Substitutions in a nanobody against a DUF2147 protein

The target is a DUF2147 domain-containing protein from Methylobacteriaceae: MRTLILAAALAASAVATADEFWPDYSSGWQFALSESAGPGRERYGVVDAEPTGRAEWRVRVECGVRSTRDGQVLSRAVGTGSSGRGASPGFGGQWDWEGGQKGGSFVVTQYRRAPERLDLPGEFTAPECPQRGTGALSSGD

The starting binder is a nanobody, numbered sequentially: DVQLQESGGGLVQAGGSLRLSCAASGSTLLIFPLGWWRQAPGKEREFVARITPSGFTRLADSVKGRFTISIDSAENTLALQMNRLKPEDTAVYYCFALRRRFYWGQGTQVTVSS

All structures and outcomes here are inferred from computer predictions rather than measured.

Problem: Binder T28 in CDR1 touches target D70, and F56 in CDR2 lies against target D48 and R60. How does a variant with T28I and F56I compare in predicted affinity with the starting design, our first incumbent?

Solution: It falls short. The variant cannot be placed reliably on the target, and neither substitution can be blamed individually.

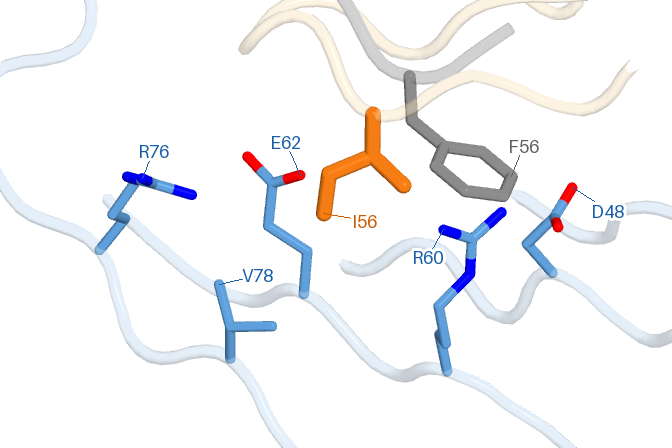
F56I near target D48, R60, E62, R76 and V78, with the old side chain gray, the new one orange and target residues blue. Here and below, any dashes link polar atoms that lie close in one sampled model; the text follows the consensus of the predictions, so the two can differ.

Problem: Binder F96 in CDR3 only grazes target S138. With F96S, would the binder be expected to hold on more firmly?

Solution: Yes, more firmly, and this variant becomes the incumbent. S96 makes no lasting target contact, but binder L98 gains target A32 while binder F47 leaves target G140. Removing a bulky, little-used ring may let CDR3 settle better.

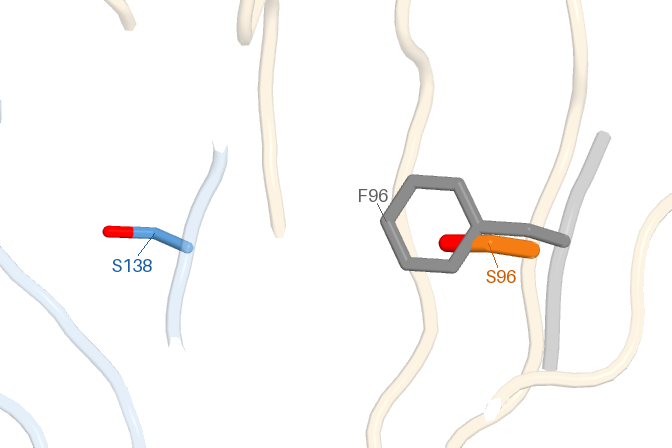
F96S beside target S138.

Problem: Binder R50 in CDR2 touches target Q30, forms a salt bridge with D48 and hydrogen-bonds to the A49 backbone. Is R50Y a predicted help, a hindrance or neither?

Solution: A major hindrance, with no dependable pose. Tyrosine is uncharged, so losing the partner for acidic D48 is a likely cause.

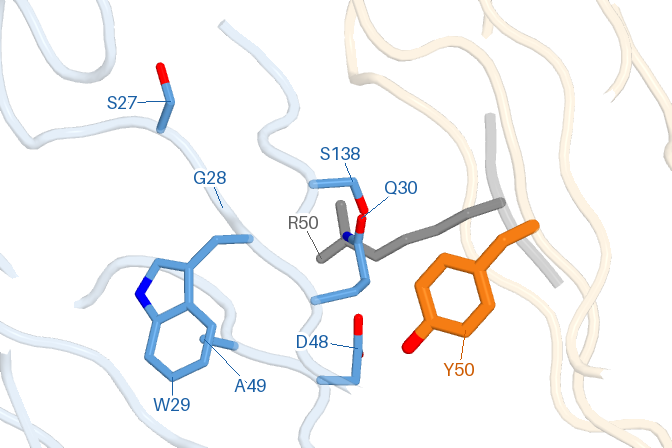
R50Y near target Q30, D48 and A49.

Problem: Binder P33 in CDR1 rests on target A32 and V46. Is modelled binding enhanced by P33W?

Solution: No, it is greatly diminished. W33 meets target Q30, A32 and S138 but leaves V46, and the pose shifts, rearranging CDR1's contacts around target R66 and D70. The double ring may fit this spot poorly.

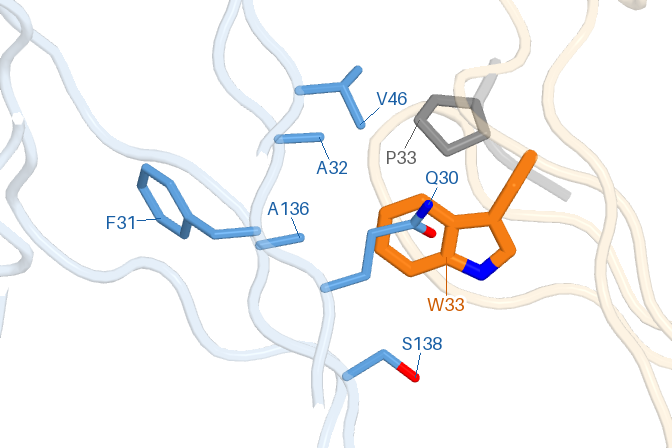
P33W near target Q30, A32, V46 and S138.

Problem: Binder I31 in CDR1 touches target R66 and hydrogen-bonds to it through the backbone, while binder R58 in CDR2 forms salt bridges with target D48 and E50. How does the variant with I31W and R58K compare with the incumbent in predicted affinity?

Solution: It falls far short and yields no trustworthy pose. Added bulk at 31 or a shorter cation at 58 could be responsible; this variant cannot separate them.

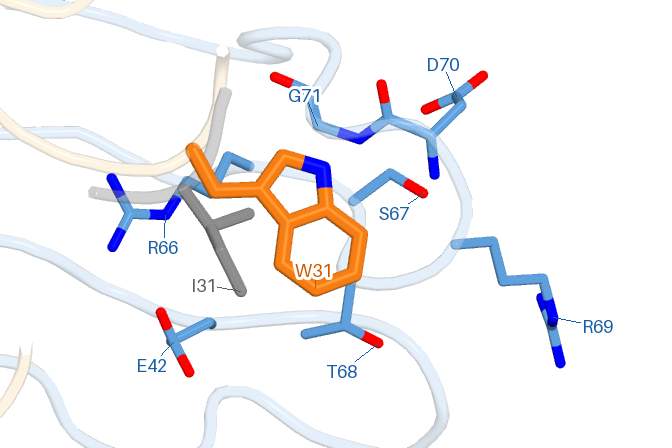
I31W near target R66, T68 and D70.

Problem: Return to binder R50, which engages target Q30, D48 and A49. Would R50G give a firmer predicted hold?

Solution: No, a much weaker one. Glycine only brushes Q30, and binder R58 also loses its salt bridge with target E50. Since both a large and a tiny neutral replacement fare badly, arginine's charge and reach probably matter here.

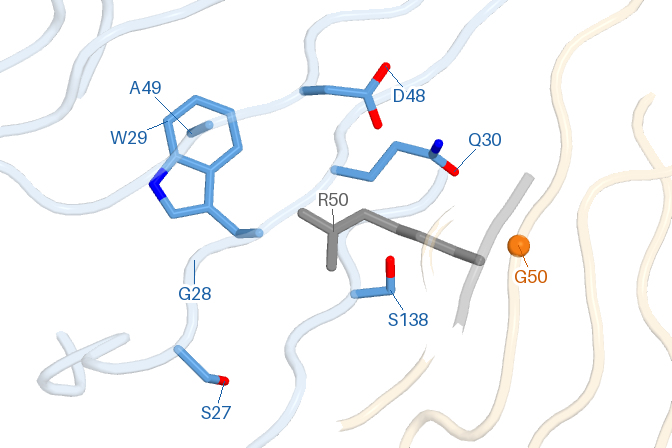
R50G near target Q30, D48 and A49.

Problem: Binder F102 in CDR3 makes only faint contact with target R117 and L137. What is the computed verdict on F102L: help, hindrance or neither?

Solution: A help, and it joins F96S in the incumbent. L102 settles against target E116 and S138. The smaller, more flexible hydrophobic side chain seems to fit where the flat ring does not.

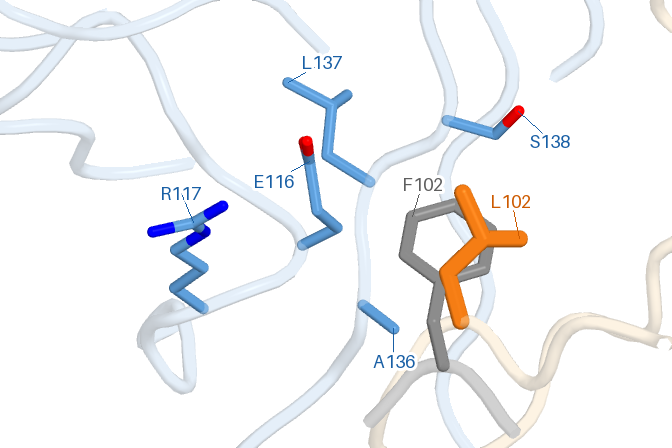
F102L near target E116, R117, L137 and S138.

Problem: In the incumbent, binder P33 contacts target V46. Does P33M enhance predicted binding?

Solution: No, it sharply diminishes it. M33 reaches target Q30 and D48 but abandons V46, and the pose moves, separating binder I31's side chain from target R66. Tryptophan also gives up V46, suggesting that this nonpolar contact is worth keeping.

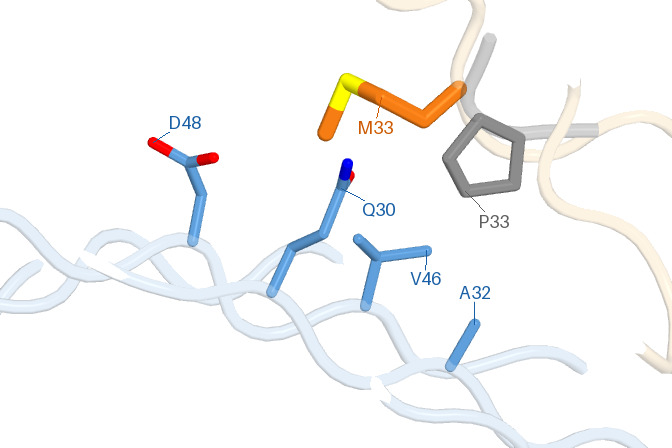
P33M near target Q30, A32, V46 and D48.

Problem: Binder F56 still lies against target D48 and R60. How does the F56N variant compare with the incumbent in expected affinity?

Solution: It falls well below. N56 keeps R60 but loses D48, and binder S54 parts from target R76. A small polar amide is probably a poor replacement for nonpolar surface here.

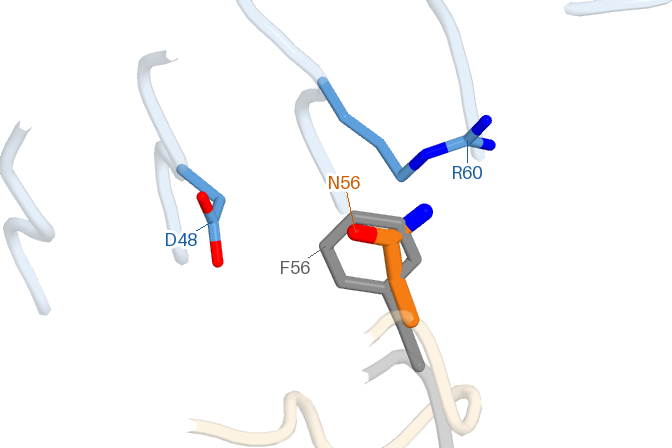
F56N beside target D48 and R60.

Problem: Binder R58 pairs with both target D48 and E50. With R58K alone, would the modelled grip be firmer?

Solution: No, far less firm. K58 keeps only the E50 salt bridge, and although binder L98 gains target F31, binder F47 loses target S27. Arginine's broad guanidinium group can apparently span both acids where lysine's amine cannot, so preserving charge is not enough.

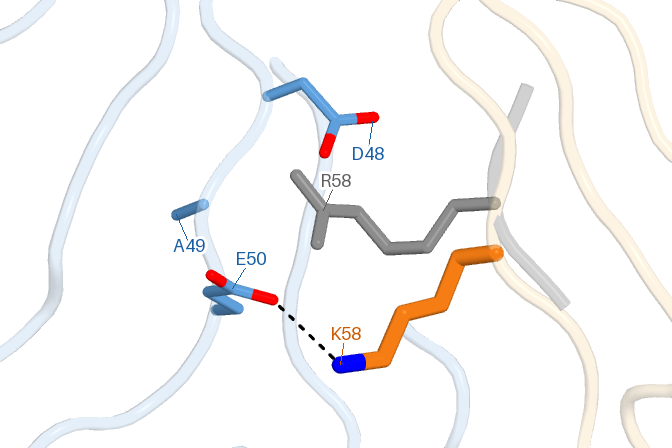
R58K near target D48, A49 and E50.

Problem: Binder P33 touches target V46, and binder F56 touches target D48 and R60. Are P33F and F56V together a predicted help, a hindrance or neither?

Solution: A help, and both enter the incumbent. F33 keeps V46 and adds target Q30, V47 and D48, while V56 only skims target E62, R76 and V78. The pose shifts: binder T52 now hydrogen-bonds to target E62, and framework R45 makes a backbone hydrogen bond with target S27, though binder T28, I31 and F47 lose contacts. The ring at 33 may take over at D48 as position 56 shrinks, but neither substitution is tested alone.

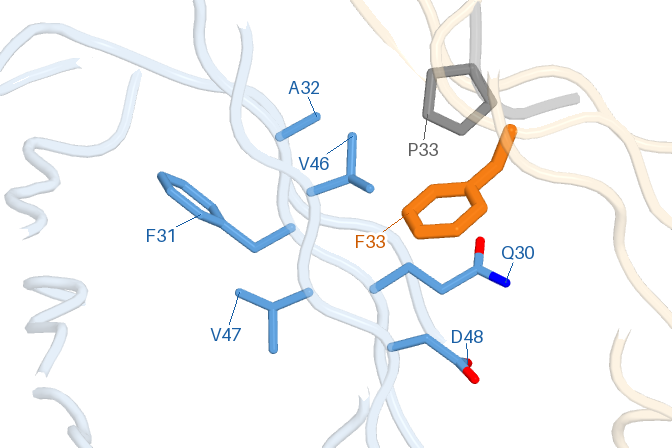
P33F near target Q30, V46, V47 and D48.

Problem: Binder F32 in CDR1 covers target A32, L33, S34, Y44, V46 and R66, and its neighbor F33 covers target Q30, V46, V47 and D48. Is predicted binding enhanced by F32T with F33Y?

Solution: No, it is heavily diminished, and no reliable pose emerges. Threonine removes a broadly engaged ring and tyrosine adds a hydroxyl near a partly nonpolar surface; either could be the cause.

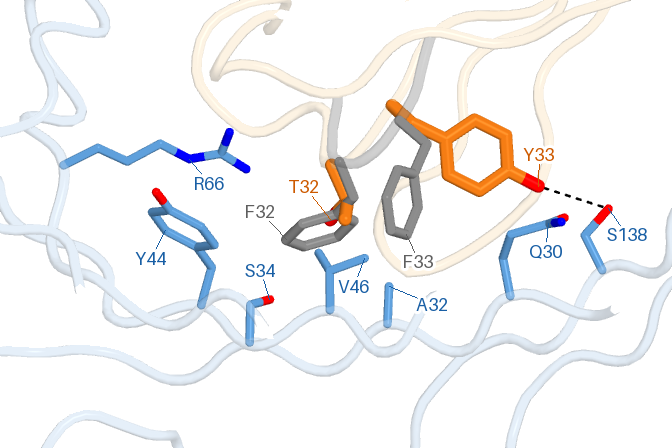
F32T and F33Y near target Q30, A32, Y44, V46 and R66.

Problem: Binder L29 in CDR1 leans on target D70. How does the L29A variant compare with the incumbent in computed affinity?

Solution: It trails by a wide margin. Alanine still touches D70, but the hydrogen bonds from binder I31, R45 and T52 to target R66, S27 and E62 disappear. The local contact does not explain this; leucine may help hold the loop in register.

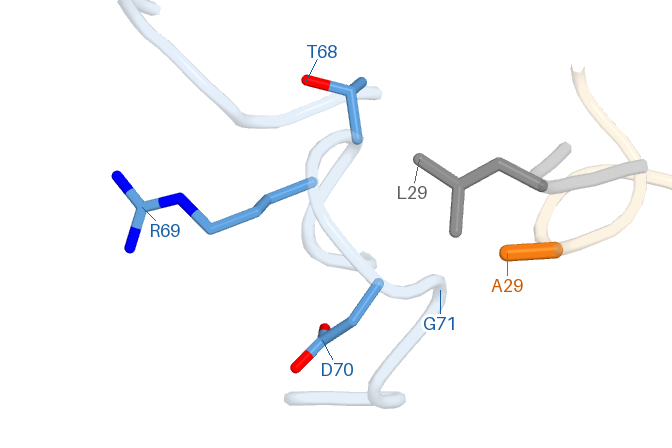
L29A near target T68, R69, D70 and G71.

Problem: Binder V56 sits lightly by target E62, R76 and V78. Would V56I be predicted to hold the target more firmly?

Solution: No, much less firmly. I56 makes fuller contact with V78, but binder T52 no longer nestles against target E62, R45 loses its bond to target S27, and L98 leaves target Q30. In this pose, even one extra carbon may nudge the binder out of place.

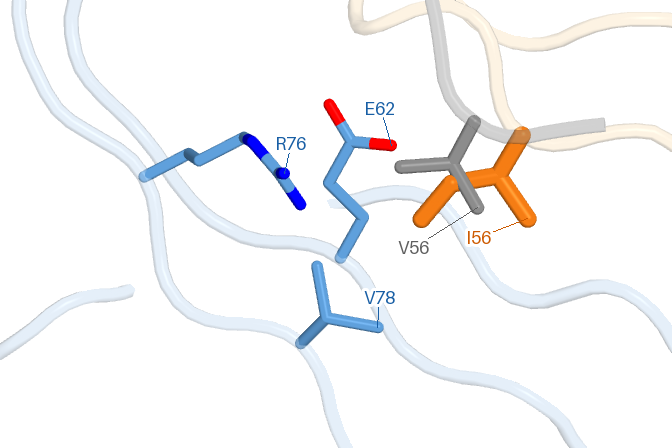
V56I near target E62, R76 and V78.

Problem: Binder F33 spans target Q30, V46, V47 and D48, and binder R50 forms a salt bridge with that same D48. What is the predicted verdict on F33K with R50N?

Solution: A severe hindrance, leaving the pose uncertain. The variant puts a charge beside the target's valines and removes the arginine paired with D48. The latter fits the earlier results at 50, although both substitutions may contribute.

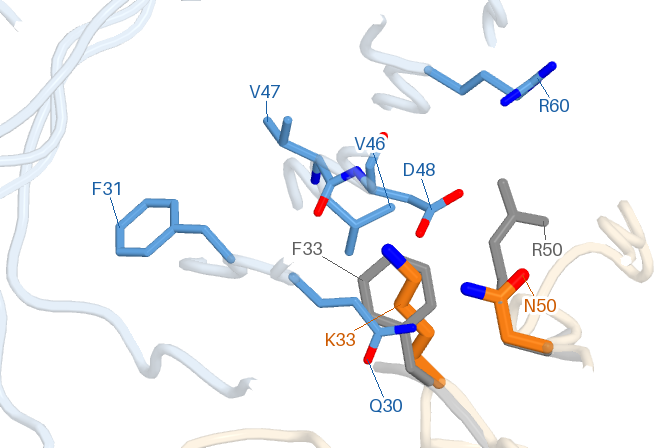
F33K and R50N near target Q30, V46, V47 and D48, with the variant laid onto the incumbent's pose.

Problem: Binder L30 in CDR1 touches target R66 and T68 and makes a backbone hydrogen bond with R66. Is modelled binding enhanced by L30F?

Solution: No, it drops steeply. F30 keeps T68 and the backbone bond and reaches target E42, but its side chain leaves R66. Binder R45 and T52 also lose their hydrogen bonds to target S27 and E62, suggesting that the ring disturbs the wider fit.

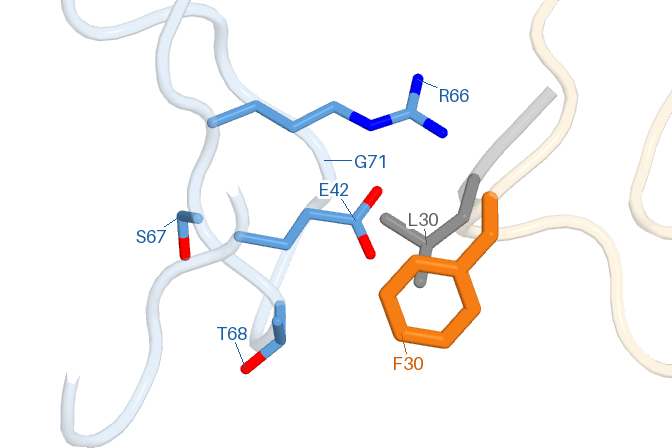
L30F near target E42, R66 and T68.

The best design carries P33F, F56V, F96S and F102L, and is predicted to bind far better than the start, with a confidently modelled interface: DVQLQESGGGLVQAGGSLRLSCAASGSTLLIFFLGWWRQAPGKEREFVARITPSGVTRLADSVKGRFTISIDSAENTLALQMNRLKPEDTAVYYCSALRRRLYWGQGTQVTVSS

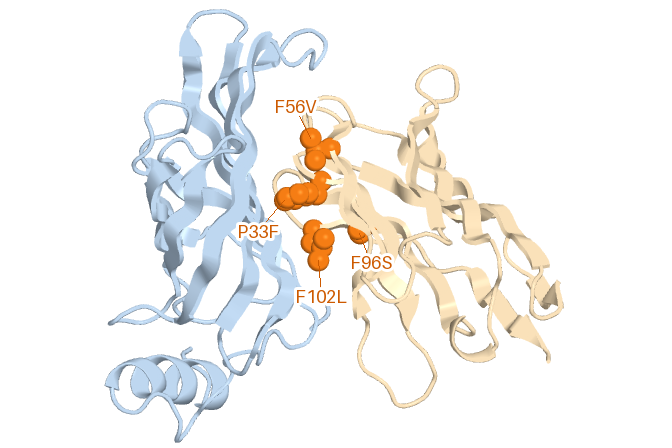
The final complex, with the target pale blue, the binder pale orange and side chains that differ from the start as orange spheres.

For this target, the predictions favor arginines at binder positions 50 and 58, facing target D48 and E50. They favor phenylalanines at 32 and 33 over the strand surface around target V46, although that evidence comes from paired substitutions. Leucines at 29 and 30 suit the stretch from target R66 to D70, where the CDR1 backbone bonds to R66.

Elsewhere they favor modest side chains: valine at 56 alongside F33, serine at 96, and leucine at 102 against target S138. Binder T52 and S54 supply hydrogen bonds to target E62, and R45 to target S27, though these positions are never varied.

The predictions argue against neutral residues at 50, lysine at 58, tryptophan or methionine at 33, asparagine or isoleucine at 56, alanine at 29 and phenylalanine at 30. A new local contact is often not worth the hydrogen bonds lost elsewhere.